# Substitutions in a nanobody designed against an anti-sigma factor antagonist

The target was an anti-sigma factor antagonist from Umezawaea, or possibly one domain of that protein.

Target sequence: MSEGSATPNTAVITTEYRGDVPVVHCSGEVDMLSAAELGEEFDRLLESGPPAVVIDLGEVAFFGSSGISALVDAQKGADGHGIRLAVVTKGRPVLRPLESTLVDRVLTLCATVDEALEATARPDDAVSR

The binder was a nanobody (VHH) of 115 residues, numbered sequentially rather than by an antibody scheme.

Starting binder sequence: EVQLVESGGGLVQTGDSLRLSCAASGSDISKYDMAWFRQAPGKQRELVARVFYFGYEIYADFAKVRFTISRDTAKQTVYLQMSSLRPEDTAVYYCAVDKDDIQYWGQGTQVTVSS

The two are predicted to dock like this:
Amino acid sequence: MSEGSATPNTAVITTEYRGDVPVVHCSGEVDMLSAAELGEEFDRLLESGPPAVVIDLGEVAFFGSSGISALVDAQKGADGHGIRLAVVTKGRPVLRPLESTLVDRVLTLCATVDEALEATARPDDAVSR
Amino acid sequence: EVQLVESGGGLVQTGDSLRLSCAASGSDISKYDMAWFRQAPGKQRELVARVFYFGYEIYADFAKVRFTISRDTAKQTVYLQMSSLRPEDTAVYYCAVDKDDIQYWGQGTQVTVSS
Repeated sequence: MSEGSATPNTAVITTEYRGDVPVVHCSGEVDMLSAAELGEEFDRLLESGPPAVVIDLGEVAFFGSSGISALVDAQKGADGHGIRLAVVTKGRPVLRPLESTLVDRVLTLCATVDEALEATARPDDAVSR
Repeated sequence: EVQLVESGGGLVQTGDSLRLSCAASGSDISKYDMAWFRQAPGKQRELVARVFYFGYEIYADFAKVRFTISRDTAKQTVYLQMSSLRPEDTAVYYCAVDKDDIQYWGQGTQVTVSS
């Protein structure tokens, strides 16, 4: 670690479980390094085979193009494993970049973790919906 | 530093096809997301299509059926194949790359579609 540079603005990434669904909480600034870290955590979770994953970006203050790319990759990974993915954000630091890149159209976006848990608990039209 | 040079624009008629090219130098584009944008006079620049470094593609609604983004990483070139062109597609088309959370742009190439 360099002592002469500014403190890294790496996002803090933690995972908790709500039942059998991991919820990945991310706060701070998602740059190239932390986006890679987020991607690694998601890949680890996919291999364990949960029924769904929630990525909570509600406390993210900056979300760059590397974060956008990580979410799309996560969505593709989830699809390949048959795992539902929902992303929690209501703040402009994340929502605006998602909208401007049209990535919001390929993700399941929710305003709260509770909403995300409900959204991922419903199979996509598998049960008379 | 990444440099992007668009080419392939020009004057075409409604219904024609056109292929735009974006030659990149100064970085390996296979590691980064690439996109095409366009800007008509008096309008905001808008996304046409994006290809992520892992191959996933996203298109604006107006482009989904008629346009295809692709890349040749060996030639360090990104393409936009446009078909069934309409006068509304008249714009300057820009290539962009997202590297290390910084977006780099080309100078643009003019596409003009006449009736």

The site on the target was mostly helical. It comprised M32, S65, S66, I68, S69, V72, D73, K76, S100, T101, V103, R105 and V106 in helices, and D31, G64 and L102 in loops.

All structures and binding effects described here were predicted by computation, not measured. Each mutant was made from and compared with the parent sequence, meaning the best design up to that point.

## Y59->I and D100->T

Binder Y59, in CDR2, grazed target L102, while binder D100, in CDR3, lay against target M32. Recognition of the target was predicted to deteriorate sharply once they were replaced by isoleucine and threonine, and the parent sequence was kept.

The mutant could not be placed reliably on the target. Both new residues branch at the beta carbon, which may have strained the local backbone, but their effects could not be separated.

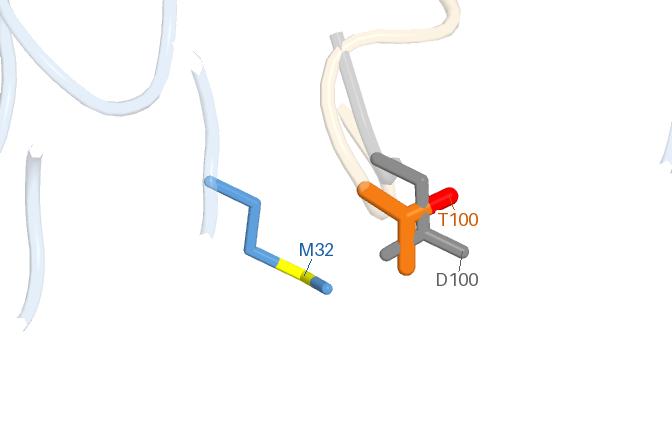
Binder D100->T beside target M32, with the old side chain in gray, the new one in orange and target residues in blue. Each close-up shows one of several predicted models, with close polar atoms joined by dashes; the text counts only contacts that most of the models share.

## Y56->F and D100->G

Binder Y56, in CDR2, rested on target V72 and K76, and binder D100 met target M32. With phenylalanine and glycine in their places, the complex was expected to form far less readily, so neither was retained.

No dependable binding orientation emerged. The mutant lacked both the tyrosine hydroxyl and the entire side chain at position 100, and either loss could have mattered.

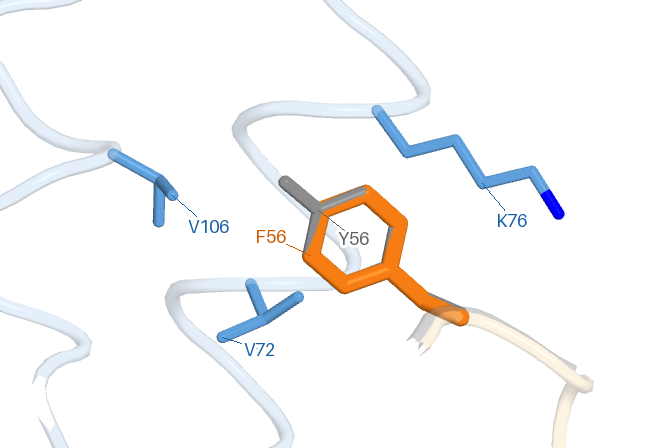
Binder Y56->F with target V72, K76 and V106.

## I58->F

Binder I58, in CDR2, sat against a hydrophobic patch formed by target L102, V103 and V106. The phenylalanine mutant came out far behind the parent sequence in the prediction and was dropped.

Its position on the target was uncertain. Since the side chain remained nonpolar, shape was the likelier problem: a rigid ring may not have fitted where the compact isoleucine did.

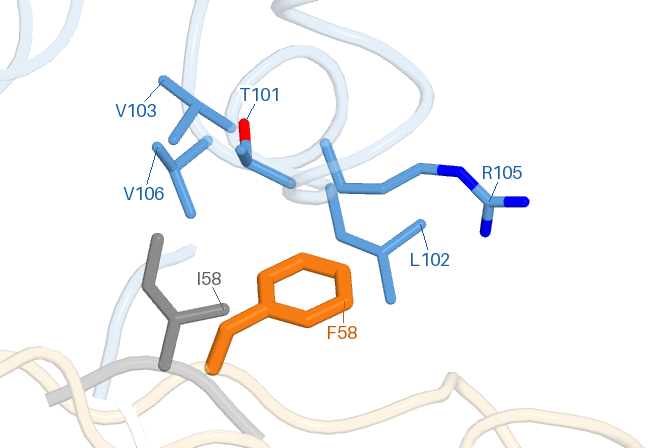
Binder I58->F with target T101, L102, V103, R105 and V106.

## F52->L and Y56->F

Binder F52, in CDR2, covered target I68, S69 and V72, while binder Y56 met V72 and K76. Predicted binding deteriorated greatly after the change to leucine and phenylalanine, and the parent sequence stood.

No well-defined complex was obtained. Both residues had bordered target V72, so packing there may have been disturbed, although this mutant did not show which substitution was responsible.

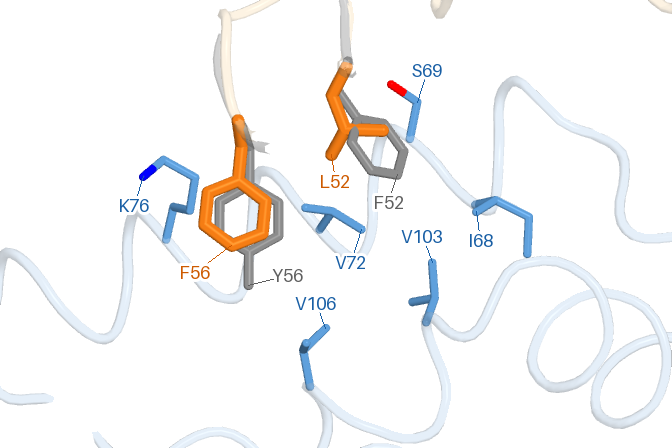
Binder F52->L and Y56->F, overlaid on the parent's pose, with target I68, S69, V72, K76, V103 and V106.

## F52->L

Here binder F52 alone was replaced, removing the ring that lay on target I68, S69 and V72. Recognition was again predicted to deteriorate sharply, and the substitution was discarded.

The mutant had no reliable placement. Leucine probably could not cover the helix surface as the broad, flat ring had. This substitution was enough to account for the preceding result, leaving the effect of Y56->F unknown.

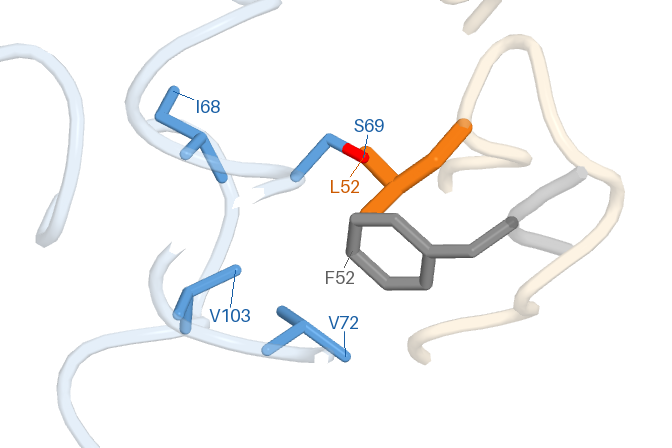
Binder F52->L with target I68, S69, V72 and V103.

## D33->S and F54->G

Binder D33, in CDR1, formed a hydrogen bond with target S69, and binder F54, in CDR2, lay across target V72, D73 and K76. With serine and glycine at these positions, the modelled complex formed far less readily, and the parent sequence was kept.

No convincing arrangement was found. Serine may have been too short to reach S69, and glycine offered no side chain for packing, so either could have contributed.

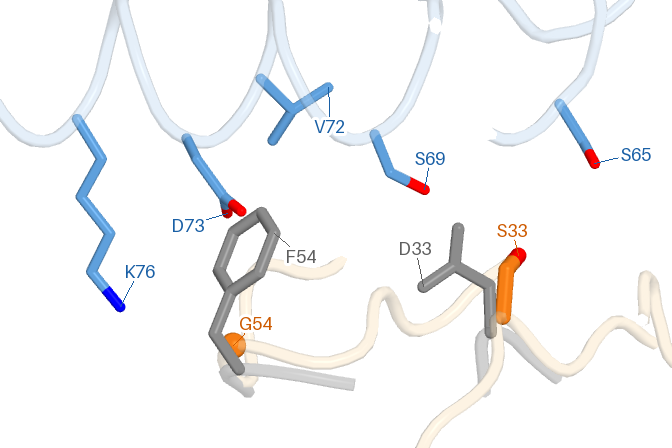
Binder D33->S and F54->G with target S65, S69, V72, D73 and K76.

## Y53->T and Y59->M

Both binder tyrosines were peripheral CDR2 residues, Y53 brushing target S69 and D73, and Y59 brushing target L102. The mutant carrying threonine and methionine was computed to fall far behind the parent sequence and was set aside.

It could not be positioned with confidence. Such faint original contacts did not explain so large a loss. One or both rings may have supported the shape of CDR2.

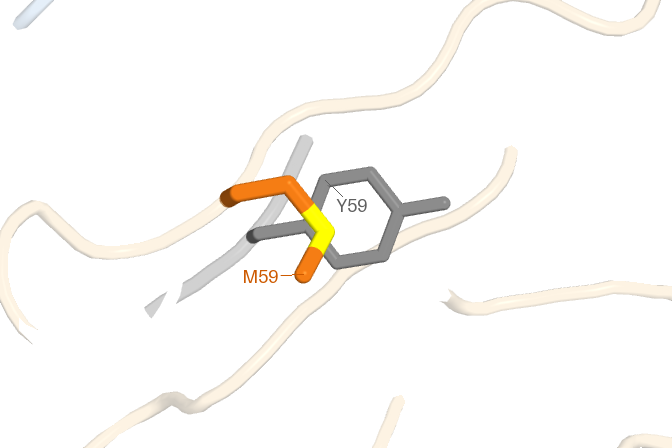
Binder Y59->M, with no target residue near enough to be drawn.

## D100->V

Binder D100, which lay against target M32, was changed to valine on its own. Predicted binding deteriorated greatly, and the substitution was not kept.

No trustworthy complex resulted, although a nonpolar residue might seem a natural neighbour for methionine. Together with the threonine and glycine mutants, each of which carried a second change, this suggested that aspartate had another role, perhaps in shaping CDR3.

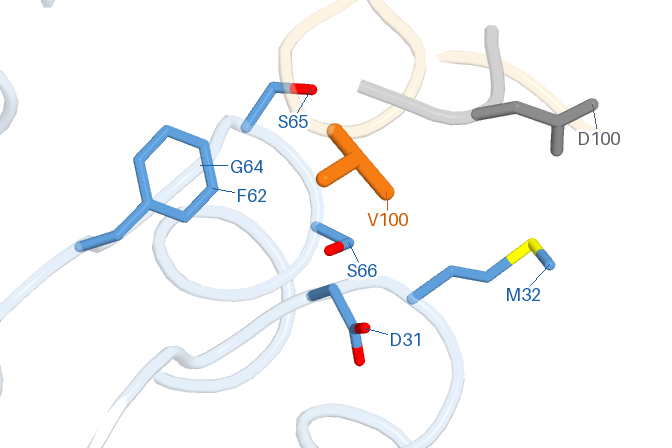
Binder D100->V, overlaid on the parent's pose, with target D31, M32, F62, G64, S65 and S66.

## F54->L

Binder F54, whose ring spanned target V72, D73 and K76, was replaced by leucine. Recognition was predicted to deteriorate, and the parent sequence remained in place.

L54 still met D73 but lost V72 and K76, while binder F52 gained a contact with target V103. The shorter, branched side chain apparently could not reach the nonpolar V72, and the gain elsewhere did not compensate.

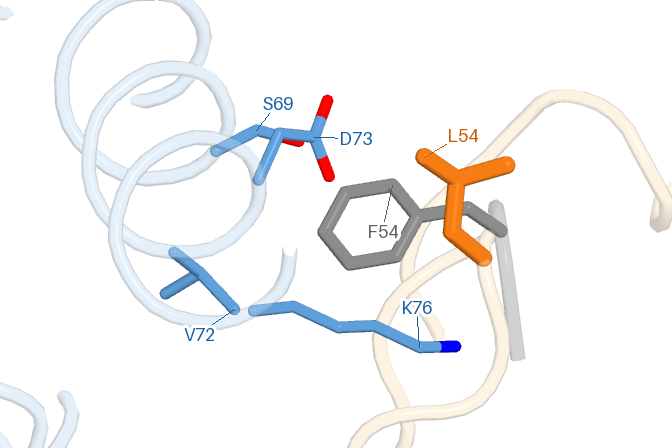
Binder F54->L with target S69, V72, D73 and K76.

## F54->Q

The same binder phenylalanine, with its contacts to target V72, D73 and K76, was next changed to glutamine. The complex was expected to form far less readily, and the mutant was dropped.

Its binding orientation was unresolved. An amide could in principle bond with D73 or K76, but it was probably a poor partner for V72, suggesting that this position needed a nonpolar side chain.

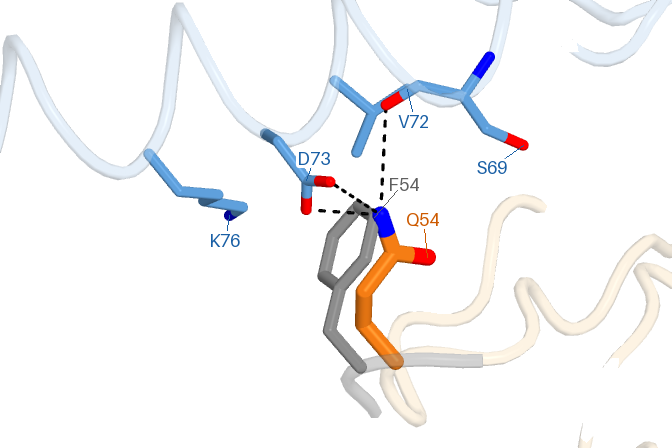
Binder F54->Q with target S69, V72, D73 and K76.

## Y53->H and Y59->F

Binder Y53 had made marginal contact with target S69 and D73, and binder Y59 with target L102. The mutant carrying histidine and phenylalanine came out ahead in the prediction and became the parent sequence.

H53 only skimmed S69, F59 still grazed L102, and binder D101 gained a contact with target D31. These small shifts did not clearly explain the improvement or assign it to either substitution. Unlike the threonine and methionine pair, this pair preserved a ring at both positions.

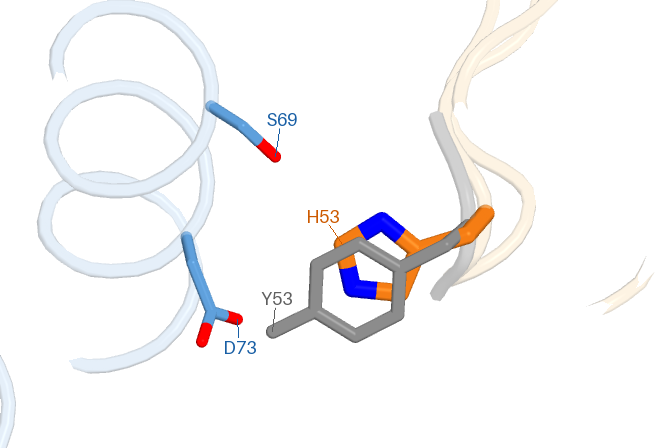
Binder Y53->H with target S69 and D73.

## D33->N and D101->Q

Binder D33 was hydrogen-bonded to target S69. Binder D101, in CDR3, touched target D31 and formed hydrogen bonds with the backbone of M32, S65 and S66 and with the S66 side chain. After the change to asparagine and glutamine, predicted binding deteriorated greatly, and neither was carried forward.

The mutant could not be placed dependably. A carboxylate is well suited to accepting hydrogen bonds from clustered backbone amides and hydroxyls, and the longer, neutral glutamine may have disrupted that network. D33->N could also have contributed.

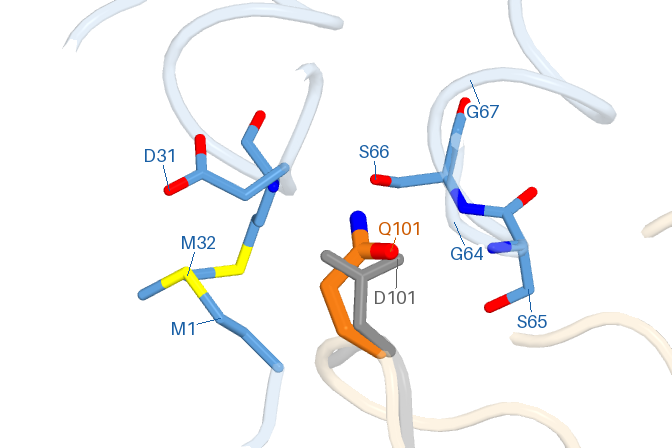
Binder D101->Q, overlaid on the parent's pose, with target M1, D31, M32, G64, S65, S66 and G67.

## F54->W and I102->Q

Binder F54 rested on target V72, D73 and K76, whereas binder I102, in CDR3, had no consistent contact with the target. With tryptophan and glutamine introduced, recognition was predicted to deteriorate sharply, and the parent sequence was kept.

No clear binding mode emerged. Tryptophan may have been too bulky against the helix, or glutamine may have unsettled CDR3 from within the binder.

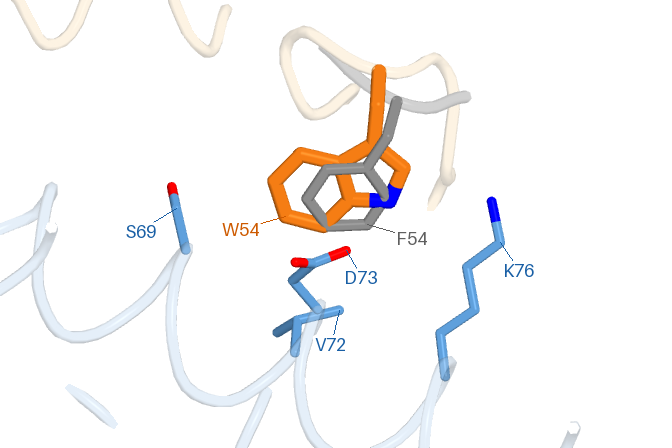
Binder F54->W with target S69, V72, D73 and K76.

## F59->Y

Binder F59, which grazed target L102, was returned to tyrosine. The modelled complex formed about as readily as before, and the parent sequence retained F59.

Y59 lightly touched L102 and R105, so its hydroxyl seemed to matter little. Because this mutant differed from the starting design only by Y53->H, histidine was the likelier source of the earlier gain.

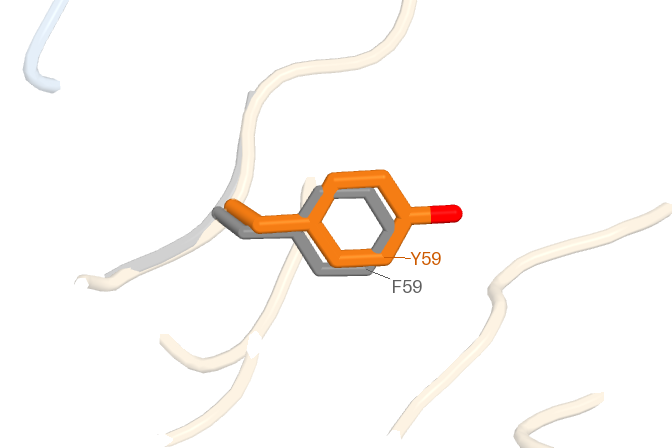
Binder F59->Y, with no target residue close enough to be shown.

## F54->M

Binder F54, lying across target V72, D73 and K76, was changed to methionine. This mutant was predicted to come out ahead, and it became the parent sequence.

M54 kept the contacts with V72 and D73 but gave up K76. Binder F52 gained a contact with target V103, and binder H53 formed a hydrogen bond with target D73. The slender, flexible, nonpolar side chain may have preserved the V72 packing that leucine lost while letting H53 approach D73. Leucine and glutamine had been tried before H53 and F59 were introduced, however, so the comparison was imperfect.

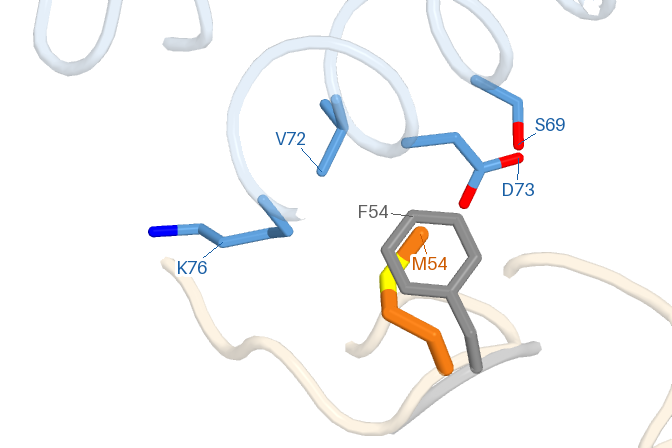
Binder F54->M with target S69, V72, D73 and K76.

## F59->E and D98->L

Binder F59 brushed target L102 and R105, and binder D98, in CDR3, lay against target S65. Predicted binding deteriorated greatly after their replacement by glutamate and leucine, and both were rejected.

The mutant's placement was unreliable, giving no evidence that glutamate paired with R105. Loss of the ring at position 59, a nonpolar residue beside S65, or both could have been responsible.

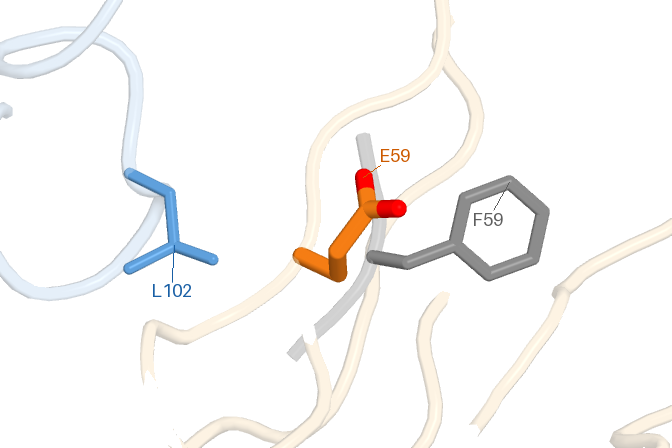
Binder F59->E with target L102.

## D33->T and D98->G

Binder D33 formed a hydrogen bond with target S69, and binder D98 contacted target S65. With threonine and glycine in their places, recognition was predicted to deteriorate sharply, and the parent sequence was unchanged.

No credible complex was obtained. Both substitutions removed a carboxylate facing a target serine, and glycine may also have loosened CDR3, but their contributions were not separated.

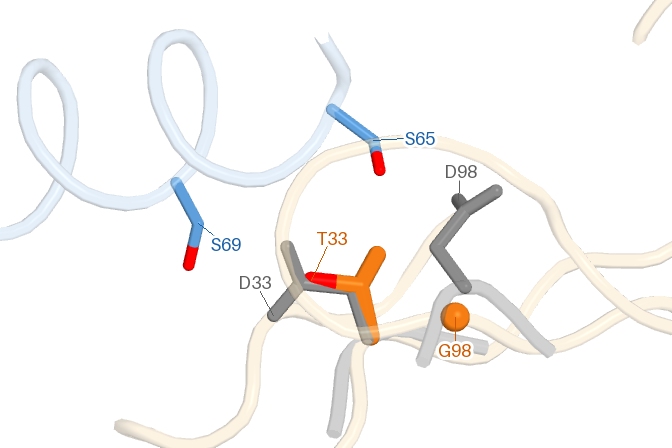
Binder D33->T and D98->G, overlaid on the parent's pose, with target S65 and S69.

## Final design

The best design overall carried Y53->H, F54->M and Y59->F. It was predicted to bind far better than the starting design, although confidence in its modelled interface was only moderate.

Final binder sequence: EVQLVESGGGLVQTGDSLRLSCAASGSDISKYDMAWFRQAPGKQRELVARVFHMGYEIFADFAKVRFTISRDTAKQTVYLQMSSLRPEDTAVYYCAVDKDDIQYWGQGTQVTVSS

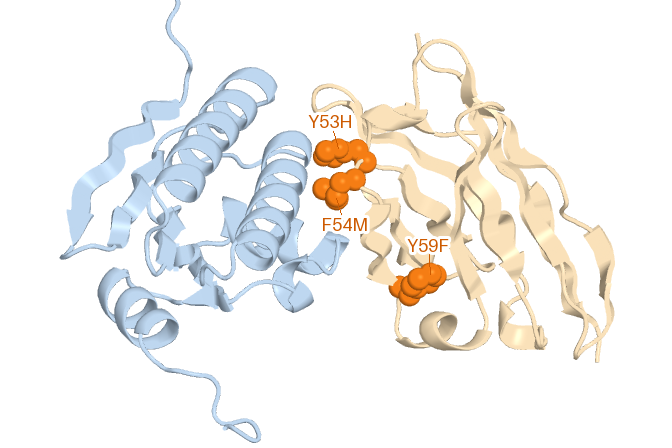
The whole final complex, with the target in pale blue, the binder in pale orange and the side chains that differ from the start as orange spheres.

## What the predictions favored against this target

On the nonpolar part of the site, the predictions favored closely fitted hydrophobic side chains from CDR2. Binder F52 met target V72 and V103, and binder I58 met target L102 and V103; exchanging the ring for leucine or the isoleucine for a ring was strongly disfavored. Binder position 54 did best with a flexible methionine against target V72 and D73, beside a histidine at 53 that could bond to D73. Binder Y56 lay on target V72, K76 and V106, though the need for its hydroxyl was unresolved. Either phenylalanine or tyrosine served at binder position 59.

On the polar part, the predictions favored keeping the binder's aspartates: D33 at target S69, D98 at S65, D100 at M32, and D101 bonded to the backbone of M32, S65 and S66 and to the serine hydroxyls. Every mutant that altered one fared far worse, although only D100 was changed alone.

The binder framework also contributed, through L47 on target T101 and L102, R50 on T101, and a salt bridge from D61 to R105. Binder K64 placed a like charge near that arginine. None of these positions was varied.

The changes to avoid, on these predictions, were leucine at binder position 52, phenylalanine at 58, leucine or glutamine at 54, and valine at 100. Less certainly, the same applied to removing the rings at 53 and 59 or any of the other aspartates facing the target's serines.